# A nanobody on the sheet face of NapD

## The surface under the binder

The binder covers one face of a β-sheet. Greasy side chains fill the middle of that face, with polar and acidic ones among them and short loops at the edge. The target is the chaperone NapD from Thalassobaculum, a protein that in bacteria helps mature the periplasmic nitrate reductase. The binder is a nanobody, a single antibody domain that makes contact mostly through three loops, CDR1 to CDR3.

Nothing here was measured in a lab: the structures are computed, and each effect is called from a structure prediction model's own score for the interface.

Target sequence: MSAECHIASLLIQCRPTALEALAATIGAEPGVEVPITDPTGTLIAMLESPDQGTIADLAHRFTGLAGVLSCNLVFHGIDGEAGQPDPTALAGNGKAEGVDDERA

Starting binder: DVQLVESGGGLVQAGGSLGLSCAASGTISNIINMGWYRQAPGKQREMVATSISPDNLTYADSAKGRFTISRDNAKNTVYLQMNSLKPEDTAVYYCNYIDMIRRREFAIYWGQGTQVTVSS

Here is the predicted structure of the unmutated complex.
């Protein structure tokens, strides 16, 4: 009977040159939005799904996209309850070549 | 308003060591990432090291084996220990925090920078 909805946030680090394409590709996935990007090669993806397995599959797939250096789960909650589970680290750390000229 | 302030920069000889720290002032909710970036003259800002947790760290290839990031969550402070410094490490070093203000609301904070100069 429960209408659970899993909400997860992924912290994704990528090559800065891939940021725009990655934000577009990741944000196009159903149930996914990209509320934050940073030109140094950081983006946050928010995932919503009734199925935790779908969240895990998306996180795994995003880790394999060209230009992604790392993808880590930094928040996971279930809508309709307190939604306050402790974050868990995901595998998939990579080296970063973050470059940013934010205009002074 | 959150302000990040780096400290510990300075002039050091090649082969030497330097410790950086970055502390936050203002209202912090839940820091989900702390990191160090650097920008050398004429170059773009690049990641040096980041920490999602004490056990989940990421280093740039140029920093691996020489630099160590650590954090004190109680003080919302991140550190960068830099050993075996080279002239190529000369740059302004910036700290970066990512704050999850609430479930769907995030903020990215940058410090003002601290100069590190490595002489040969």
């Amino acid at each position: 009977m429960s209408a659970e909805c899993h909400i997860a946030s992924l912290l994704i680090q990528c090559r800065p040159t891939a940021l725009e394409a990655l934000a577009a590709t990741i944000g196009a996935e159903p149930g996914v939005e990209v509320p934050i990007t940073d030109p140094t090669g950081t983006l946050i993806a928010m995932l919503e799904s009734p199925d935790q397995g779908t969240i895990a599959d998306l996180a795994h797939r995003f880790t394999g996209l060209a230009g992604v250096l790392s993808c880590n789960l930094v928040f996971h909650g279930i809508d309709g309850e307190a939604g306050q589970p402790d974050p868990t680290a995901l595998a998939g750390n990579g080296k970063a070549e973050g470059v940013d000229d934010e205009r002074a | 308003d959150v302000q990040l302030v780096e400290s510990g920069g300075g002039l050091v000889q090649a082969g030497g060591s330097l410790g950086l720290s970055c502390a936050a002032s203002g209202t912090i909710s839940n820091i989900i990432n702390m990191g160090w970036y650097r920008q050398a003259p004429g170059k773009q800002r690049e990641m040096v090291a980041t920490s999602i947790s004490p056990d989940n760290l990421t280093y740039a290839d140029s920093a691996k084996g020489r630099f160590t990031i650590s954090r004190d969550n109680a003080k919302n402070t991140v550190y960068l220990q830099m050993n075996s410094l080279k002239p190529e490490d000369t740059a302004v070093y910036y700290c970066n925090y990512i704050d999850m203000i609430r479930r769907r609301e995030f903020a990215i904070y940058w410090g003002q920078g601290t100069q590190v100069t490595v002489s040969s």

Binder residues are numbered straight along the chain, not by an antibody scheme. In the starting model, the binder's CDR1 places I32 on the target's V74 and N33 on its L11. In CDR2, I52 lies over L11, N72 and V74, while N56 hydrogen-bonds to N72. CDR3 does the most: I98 reaches L11, M100 and R103 meet F75, F106 sits among S9, I36, I44 and M46, and I108 covers I36 and D38. Framework residues Y37, R45 and W110 rest on T40.

Each mutant below is compared with the template, meaning the best design so far.

## CDR3 across M46, E48 and F75

The first mutant combines I32→T, I98→P and R104→T. In the template, I32 touches the target's V74, I98 touches L11, and R104 lies on M46 and forms a salt bridge with E48. Modeling suggests that, upon these three edits, the binder loses much of its affinity for the target, so the template stays. None of the three new residues is placed with confidence, so there are no contacts to interpret. The edits cannot be separated, though two of them replace greasy side chains that face greasy target residues.

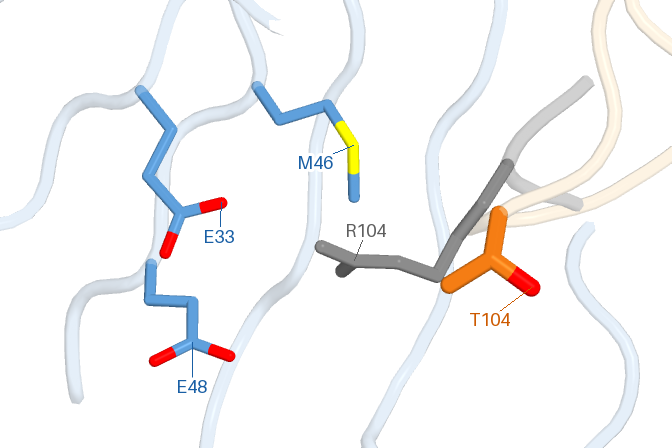
Close-up of R104→T with the target's E33, M46 and E48; the old side chain is gray, the new one orange and the target's residues blue. The close-ups each come from a single predicted structure, whose polar contacts are dashed; the text follows the consensus of the predictions, so the two can differ.

The next mutant pairs I52→P with R104→G. I52 covers the target's L11, N72 and V74; R104 has its contact with M46 and its salt bridge with E48. The I52→P, R104→G variant is predicted to bind the target about as well as the template, which is kept. P52 still meets L11 and N72 but loses V74, G104 only grazes M46, and the binder shifts. With the salt bridge gone and little change overall, that charge pair is probably not essential, although a compensating effect from P52 can't be excluded.

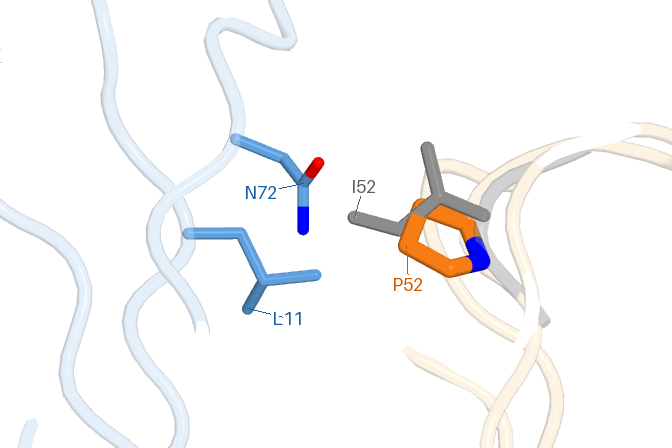
Close-up of I52→P with the target's L11 and N72, the old binder laid onto the new pose.

The third mutant carries R103→V and I108→L. R103 lies against the target's F75, and I108 covers I36 and D38. The R103→V, I108→L variant — a keeper; it is predicted to bind the target better, and it becomes the template. V103 now touches both I7 and F75, L108 holds the same two residues as before, and the pose shifts. An uncharged, greasy side chain probably suits I7 and F75 better than arginine does, but the two edits came together and share the credit.

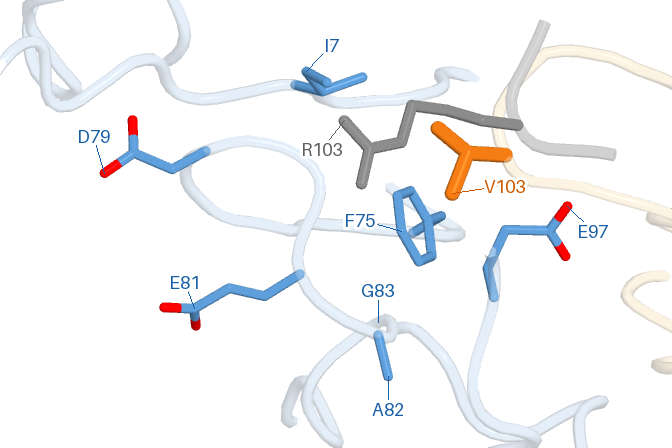
Close-up of R103→V with the target's I7, F75, D79, E81, A82, G83 and E97.

## L11 and the I36–D38 strand

A single edit in CDR1 follows, N33→T. N33 touches the target's L11. The modelled complex between the target and the N33→T variant binds less tightly than the template, which stays. T33 still reaches L11, though the pose shifts. The listed contacts don't explain the loss.

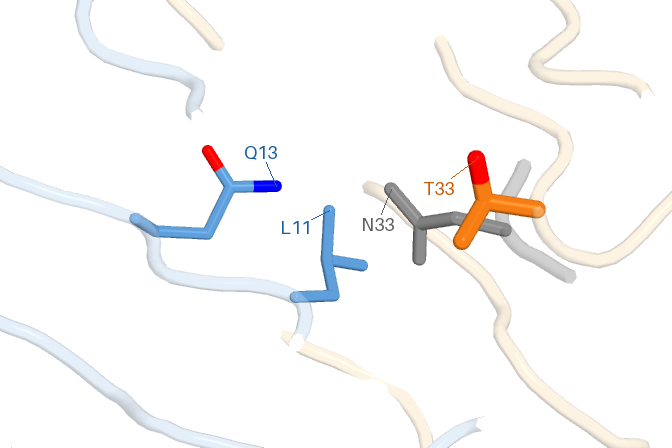
Close-up of N33→T with the target's L11 and Q13.

In CDR3, the next mutant is L108→A. L108 covers the target's I36 and D38. Modeling suggests that, upon L108→A, the binder loses affinity for the target, and the template is unchanged. A108 keeps only a faint touch on I36. The pose shifts, T50 gains a hydrogen bond to Q13 and I98 reaches I44, while Y37 loses a hydrogen bond to T42. Alanine is probably just too small to replace the leucine here.

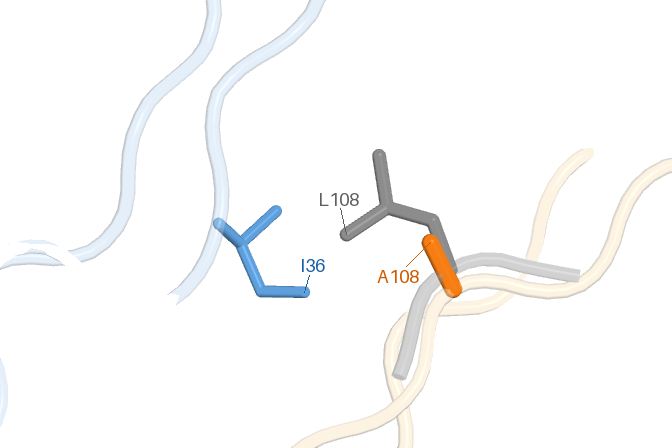
Close-up of L108→A with the target's I36, the old binder laid onto the new pose.

## CDR2 position 52 and the far end of CDR3

This mutant combines I28→L, I52→V and R104→Q. I28 has no steady contact with the target, I52 covers L11, N72 and V74, and R104 has M46 and the salt bridge with E48. The triple variant is predicted to bind the target more tightly than the template, and it replaces it. L28 still touches nothing steadily, and V52 keeps only N72. Q104 lies against I7, M46 and F75, and its side chain hydrogen-bonds to S9 and to the backbone of A8. The pose shifts: T58 picks up S70, while V103 gives up I7 and F106 gives up P35. Glutamine's uncharged, polar end probably suits this spot, but no mutant isolates it from the other two edits.

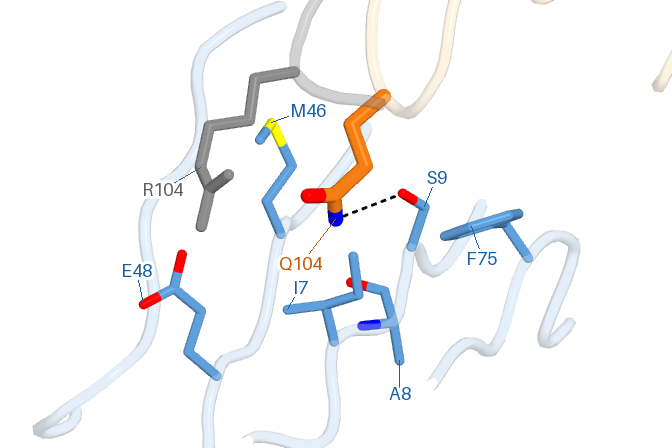
Close-up of R104→Q with the target's I7, A8, S9, M46, E48 and F75.

Next comes R102→G, at a CDR3 residue with no steady contact. The R102→G variant — no gain, no loss in predicted binding, and the template is kept. G102 touches nothing steadily either, despite a shift in pose. That fits a side chain that does little at the interface.

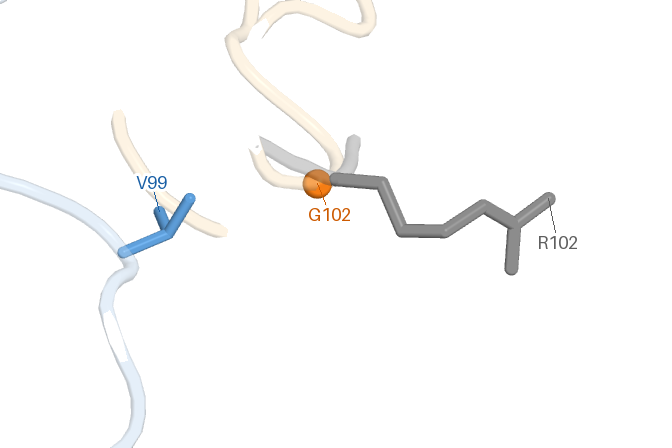
Close-up of R102→G with the target's V99.

Back in CDR2, the edit is V52→M. V52 touches the target's N72. The modelled complex between the target and the V52→M variant binds less tightly than the template, which stays. M52 holds N72 and adds V74, and the pose shifts. The contacts alone would suggest a gain, so they don't explain the result.

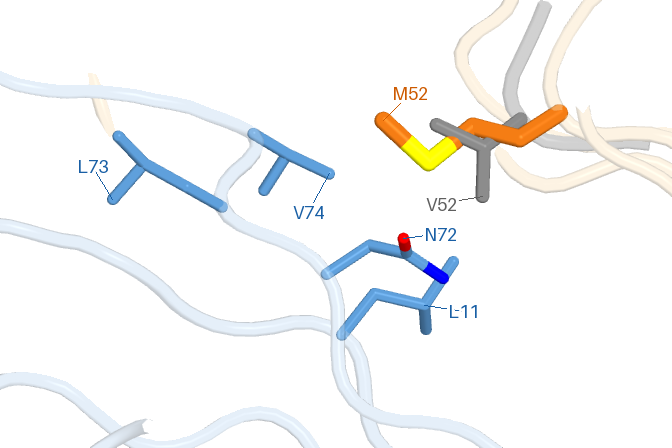
Close-up of V52→M with the target's L11, N72, L73 and V74.

Two leucines come together in V52→L and V103→L. V52 touches N72, and V103 touches F75. Modeling suggests that, upon this pair of edits, the binder loses affinity for the target, and the template stands. L52 reaches N72, V74 and P87, while L103 still meets F75. Again the contacts grow without a benefit. One extra carbon on each side chain may crowd the fit, but the pair can't be split.

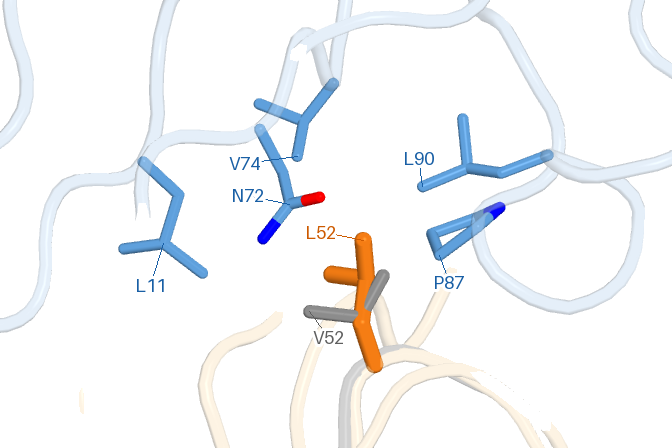
Close-up of V52→L with the target's L11, N72, V74, P87 and L90, the old binder laid onto the new pose.

## V74 and the outer part of CDR2

In CDR1, I32→L changes a residue that lies on the target's V74. The I32→L variant is predicted to bind the target less tightly than the template, which is kept. L32 still lies on V74, though the pose shifts. Isoleucine and leucine are equally greasy and equal in size, so the difference is probably one of shape.

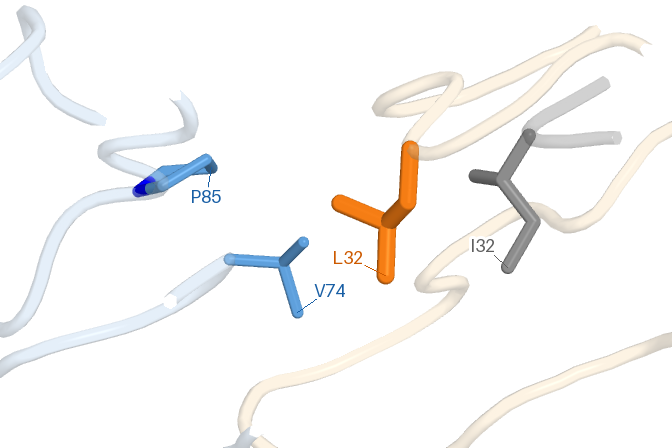
Close-up of I32→L with the target's V74 and P85.

In CDR2, the edit is T58→L. T58 touches the target's S70 and hydrogen-bonds to it. The T58→L variant — a keeper; it is predicted to bind the target better, and it is the new template. L58 leaves S70 for Q13 and L69, the pose shifts, and Y37 loses its hydrogen bond to T42. Only one edit was made, so the gain belongs to it. Leucine's larger greasy surface against L69 probably outweighs the lost hydrogen bonds.

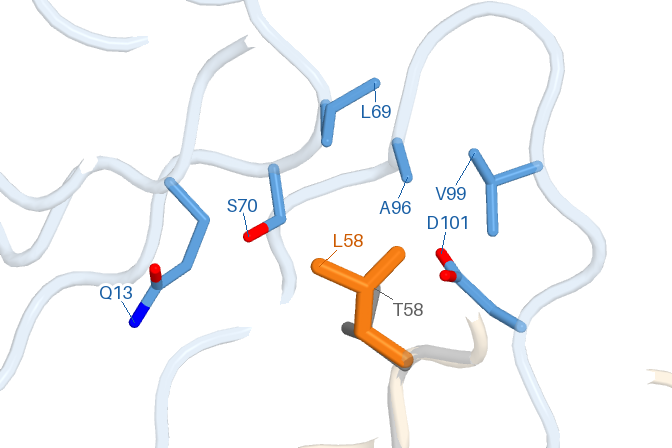
Close-up of T58→L with the target's Q13, L69, S70, A96, V99 and D101, the old binder laid onto the new pose.

Nearby, a mutant combines N56→Y and Y59→R. N56 hydrogen-bonds to the target's N72, and Y59 has no steady contact. The modelled complex between the target and the N56→Y, Y59→R variant binds less tightly than the template, which stays. Y56 moves to the target's R103, and R59 barely reaches its E102. V52 now hydrogen-bonds to N72 through its own backbone, L58 meets D101, and F106 meets V74. Losing the N56 hydrogen bond is a plausible cost, but Y59→R may contribute.

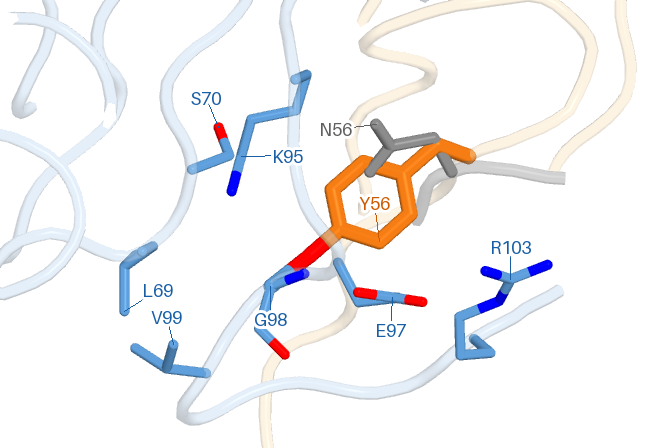
Close-up of N56→Y with the target's L69, S70, K95, E97, G98, V99 and R103.

## F106 over S9, I36 and I44

The next mutant pairs Y59→H with F106→M. Y59 has no steady contact, and F106 sits against the target's S9, I36 and I44. Modeling suggests that, upon these edits, the binder loses affinity for the target, and the template is unchanged. H59 still touches nothing steadily. M106 keeps I36 and I44 but not S9, and Q104 loses its hydrogen bond to S9 as the pose shifts. The loss of the aromatic ring may matter, though the edits are not separated.

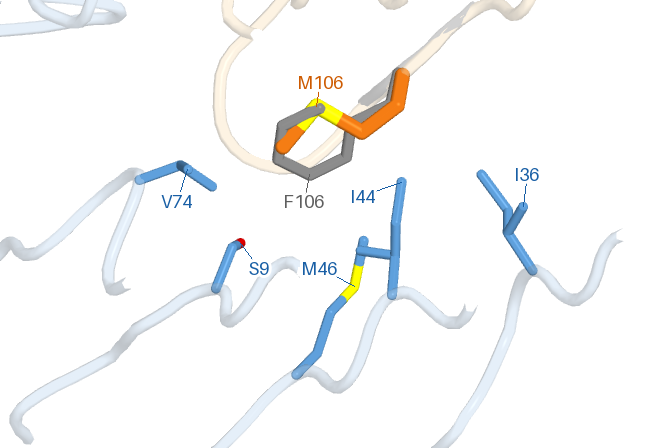
Close-up of F106→M with the target's S9, I36, I44, M46 and V74.

F106→H then tests the same position alone, again starting from a phenylalanine on S9, I36 and I44. The F106→H variant is predicted to bind the target far less tightly than the template, which stays. H106 meets I36, I44 and M46. Y37 gains a hydrogen bond to T42, but in the shifted pose Q104 loses I7 and its hydrogen bonds to S9 and the A8 backbone. Histidine is aromatic but more polar than phenylalanine, probably a poor match for these greasy neighbors.

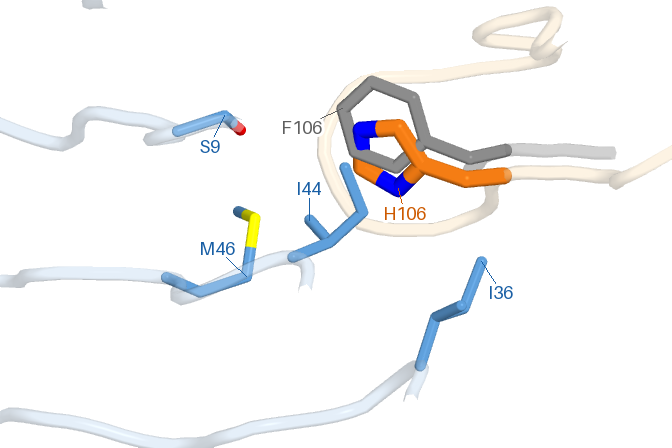
Close-up of F106→H with the target's S9, I36, I44 and M46.

## V74, N72 and L11 beneath the three loops

This mutant carries I32→R, V103→Y and L108→Y. I32 touches the target's V74, V103 touches F75 and P87, and L108 touches D38. The triple variant — a drop; it is predicted to bind the target much worse, and the template is kept. None of the new side chains is placed with confidence. Three larger residues, one of them charged, probably don't fit where compact greasy ones sat, but no single edit can be blamed.

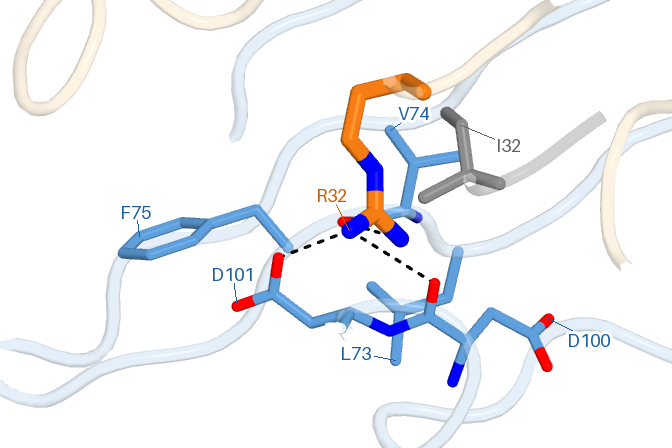
Close-up of I32→R with the target's L73, V74, F75, D100 and D101.

Another triple joins I32→F, D55→S and N56→I. I32 lies on V74, D55 has no steady contact, and N56 hydrogen-bonds to N72. The modelled complex between the target and this variant binds far less tightly than the template, which stays. F32 reaches L11 as well as V74, S55 touches nothing steadily, and I56 only brushes N72 in a shifted pose. Isoleucine's side chain cannot hydrogen-bond, which may account for part of the loss.

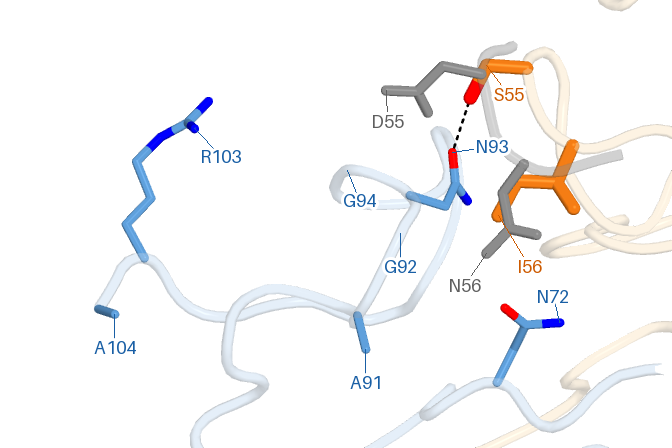
Close-up of N56→I and D55→S with the target's N72, A91, G92, N93, G94, R103 and A104.

L58→V and I98→L come next. L58 touches the target's Q13 and L69, and I98 touches L11. Modeling suggests that, upon this pair of edits, the binder loses much of its affinity for the target, and the template stands. V58 keeps L69 but not Q13, and L98 still meets L11. The pose shifts, T50 hydrogen-bonds to Q13, and F106 reaches V74. Valine's shorter reach may contribute, but the share due to I98→L is unknown.

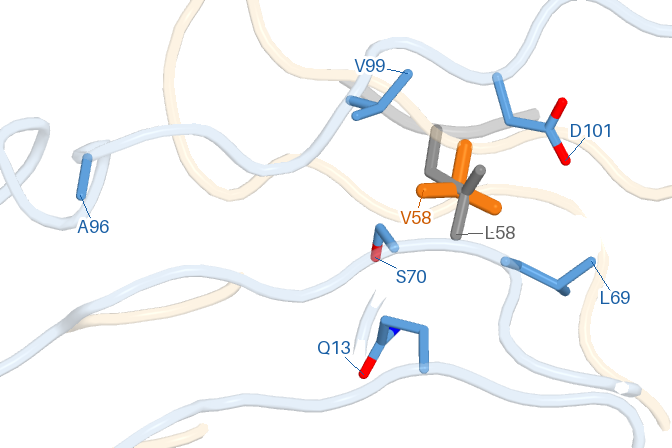
Close-up of L58→V with the target's Q13, L69, S70, A96, V99 and D101.

I98→Y changes the same CDR3 position alone, where isoleucine touches L11. The I98→Y variant is predicted to bind the target far less tightly than the template, which is kept. Y98 touches L11, T42 and I44. The pose shifts, I32 also reaches L11, and T50 both touches Q13 and hydrogen-bonds to it. Since contacts are gained, they don't explain the loss; the bulk of the tyrosine may be the problem.

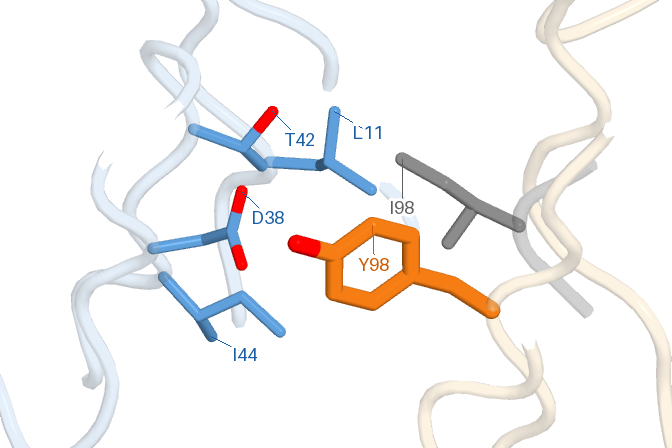
Close-up of I98→Y with the target's L11, D38, T42 and I44.

A further triple combines N30→G, I32→L and V52→P. N30 has no steady contact, I32 lies on V74, and V52 touches N72. The triple variant — a drop; it is predicted to bind the target much worse, and the template stays. G30 touches nothing steadily, L32 remains on V74, and P52 meets L11 and N72. In the shifted pose, Y37 hydrogen-bonds to T42, F106 reaches P35 and L108 reaches I36. Against that, I98 loses L11, and Q104 loses its hydrogen bonds to S9 and the A8 backbone. Those losses may explain the drop, whichever edit causes them.

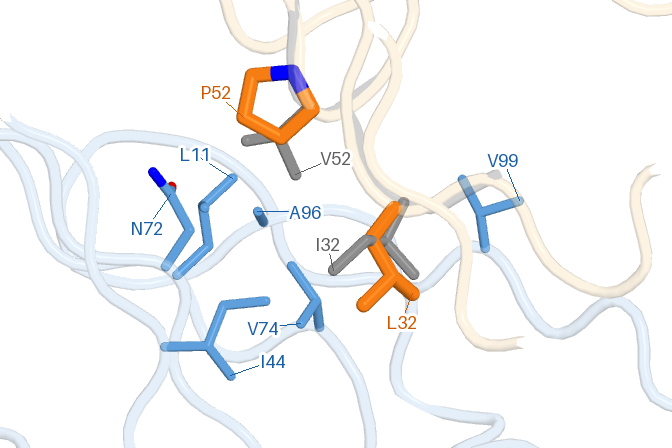
Close-up of V52→P and I32→L with the target's L11, I44, N72, V74, A96 and V99, the old binder laid onto the new pose.

## The best design

The template that carries T58→L is the overall best. It differs from the starting binder by I28→L, I52→V, T58→L, R103→V, R104→Q and I108→L. It is predicted to bind far better than the start, with a confidently modelled interface.

Best binder: DVQLVESGGGLVQAGGSLGLSCAASGTLSNIINMGWYRQAPGKQREMVATSVSPDNLLYADSAKGRFTISRDNAKNTVYLQMNSLKPEDTAVYYCNYIDMIRVQEFALYWGQGTQVTVSS

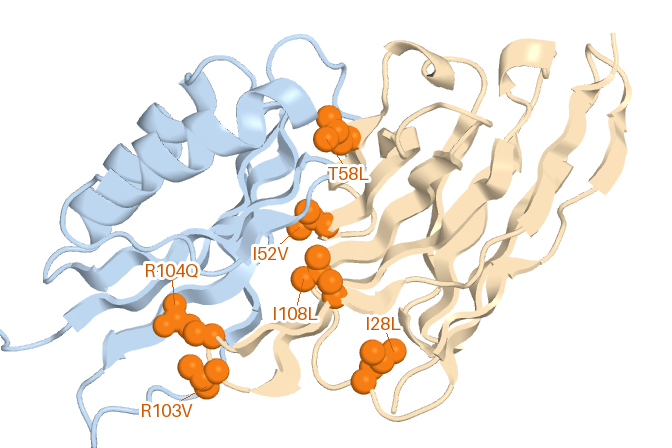
The whole final complex, with the target pale blue, the binder pale orange and the side chains that differ from the start as orange spheres.

## What this target wants from a binder

The predictions favor compact greasy side chains over the greasy parts of the sheet. Position 58 gives the clearest gain: leucine beats threonine on its own, against Q13 and L69. Leucine also suits position 108, where alanine alone costs affinity. Isoleucine is favored at 32, over V74, and at 98, over L11; leucine at 32 and tyrosine at 98 each lose alone. Position 106 wants phenylalanine, since histidine alone brings a large loss and methionine fares worse in a pair. Valine looks good at 103, though it arrived together with I108→L.

Polar groups pay at a few points. Asparagine at 56 bonds to N72, and both mutants that replace it lose, though each carries other edits. Asparagine at 33 is preferred to threonine, for reasons the contacts don't show. Glutamine at 104 reaches S9 and the A8 backbone in the best design, but its own share of the gain is untested.

At position 52, valine belongs to the best design and methionine alone is worse; leucine and proline were tried only in combinations. Position 102 appears free to vary.

What the predictions advise against is adding bulk or polarity to the greasy core, or judging an edit by how much it touches. M52 and Y98 both touch more of the target, and both are predicted to bind worse.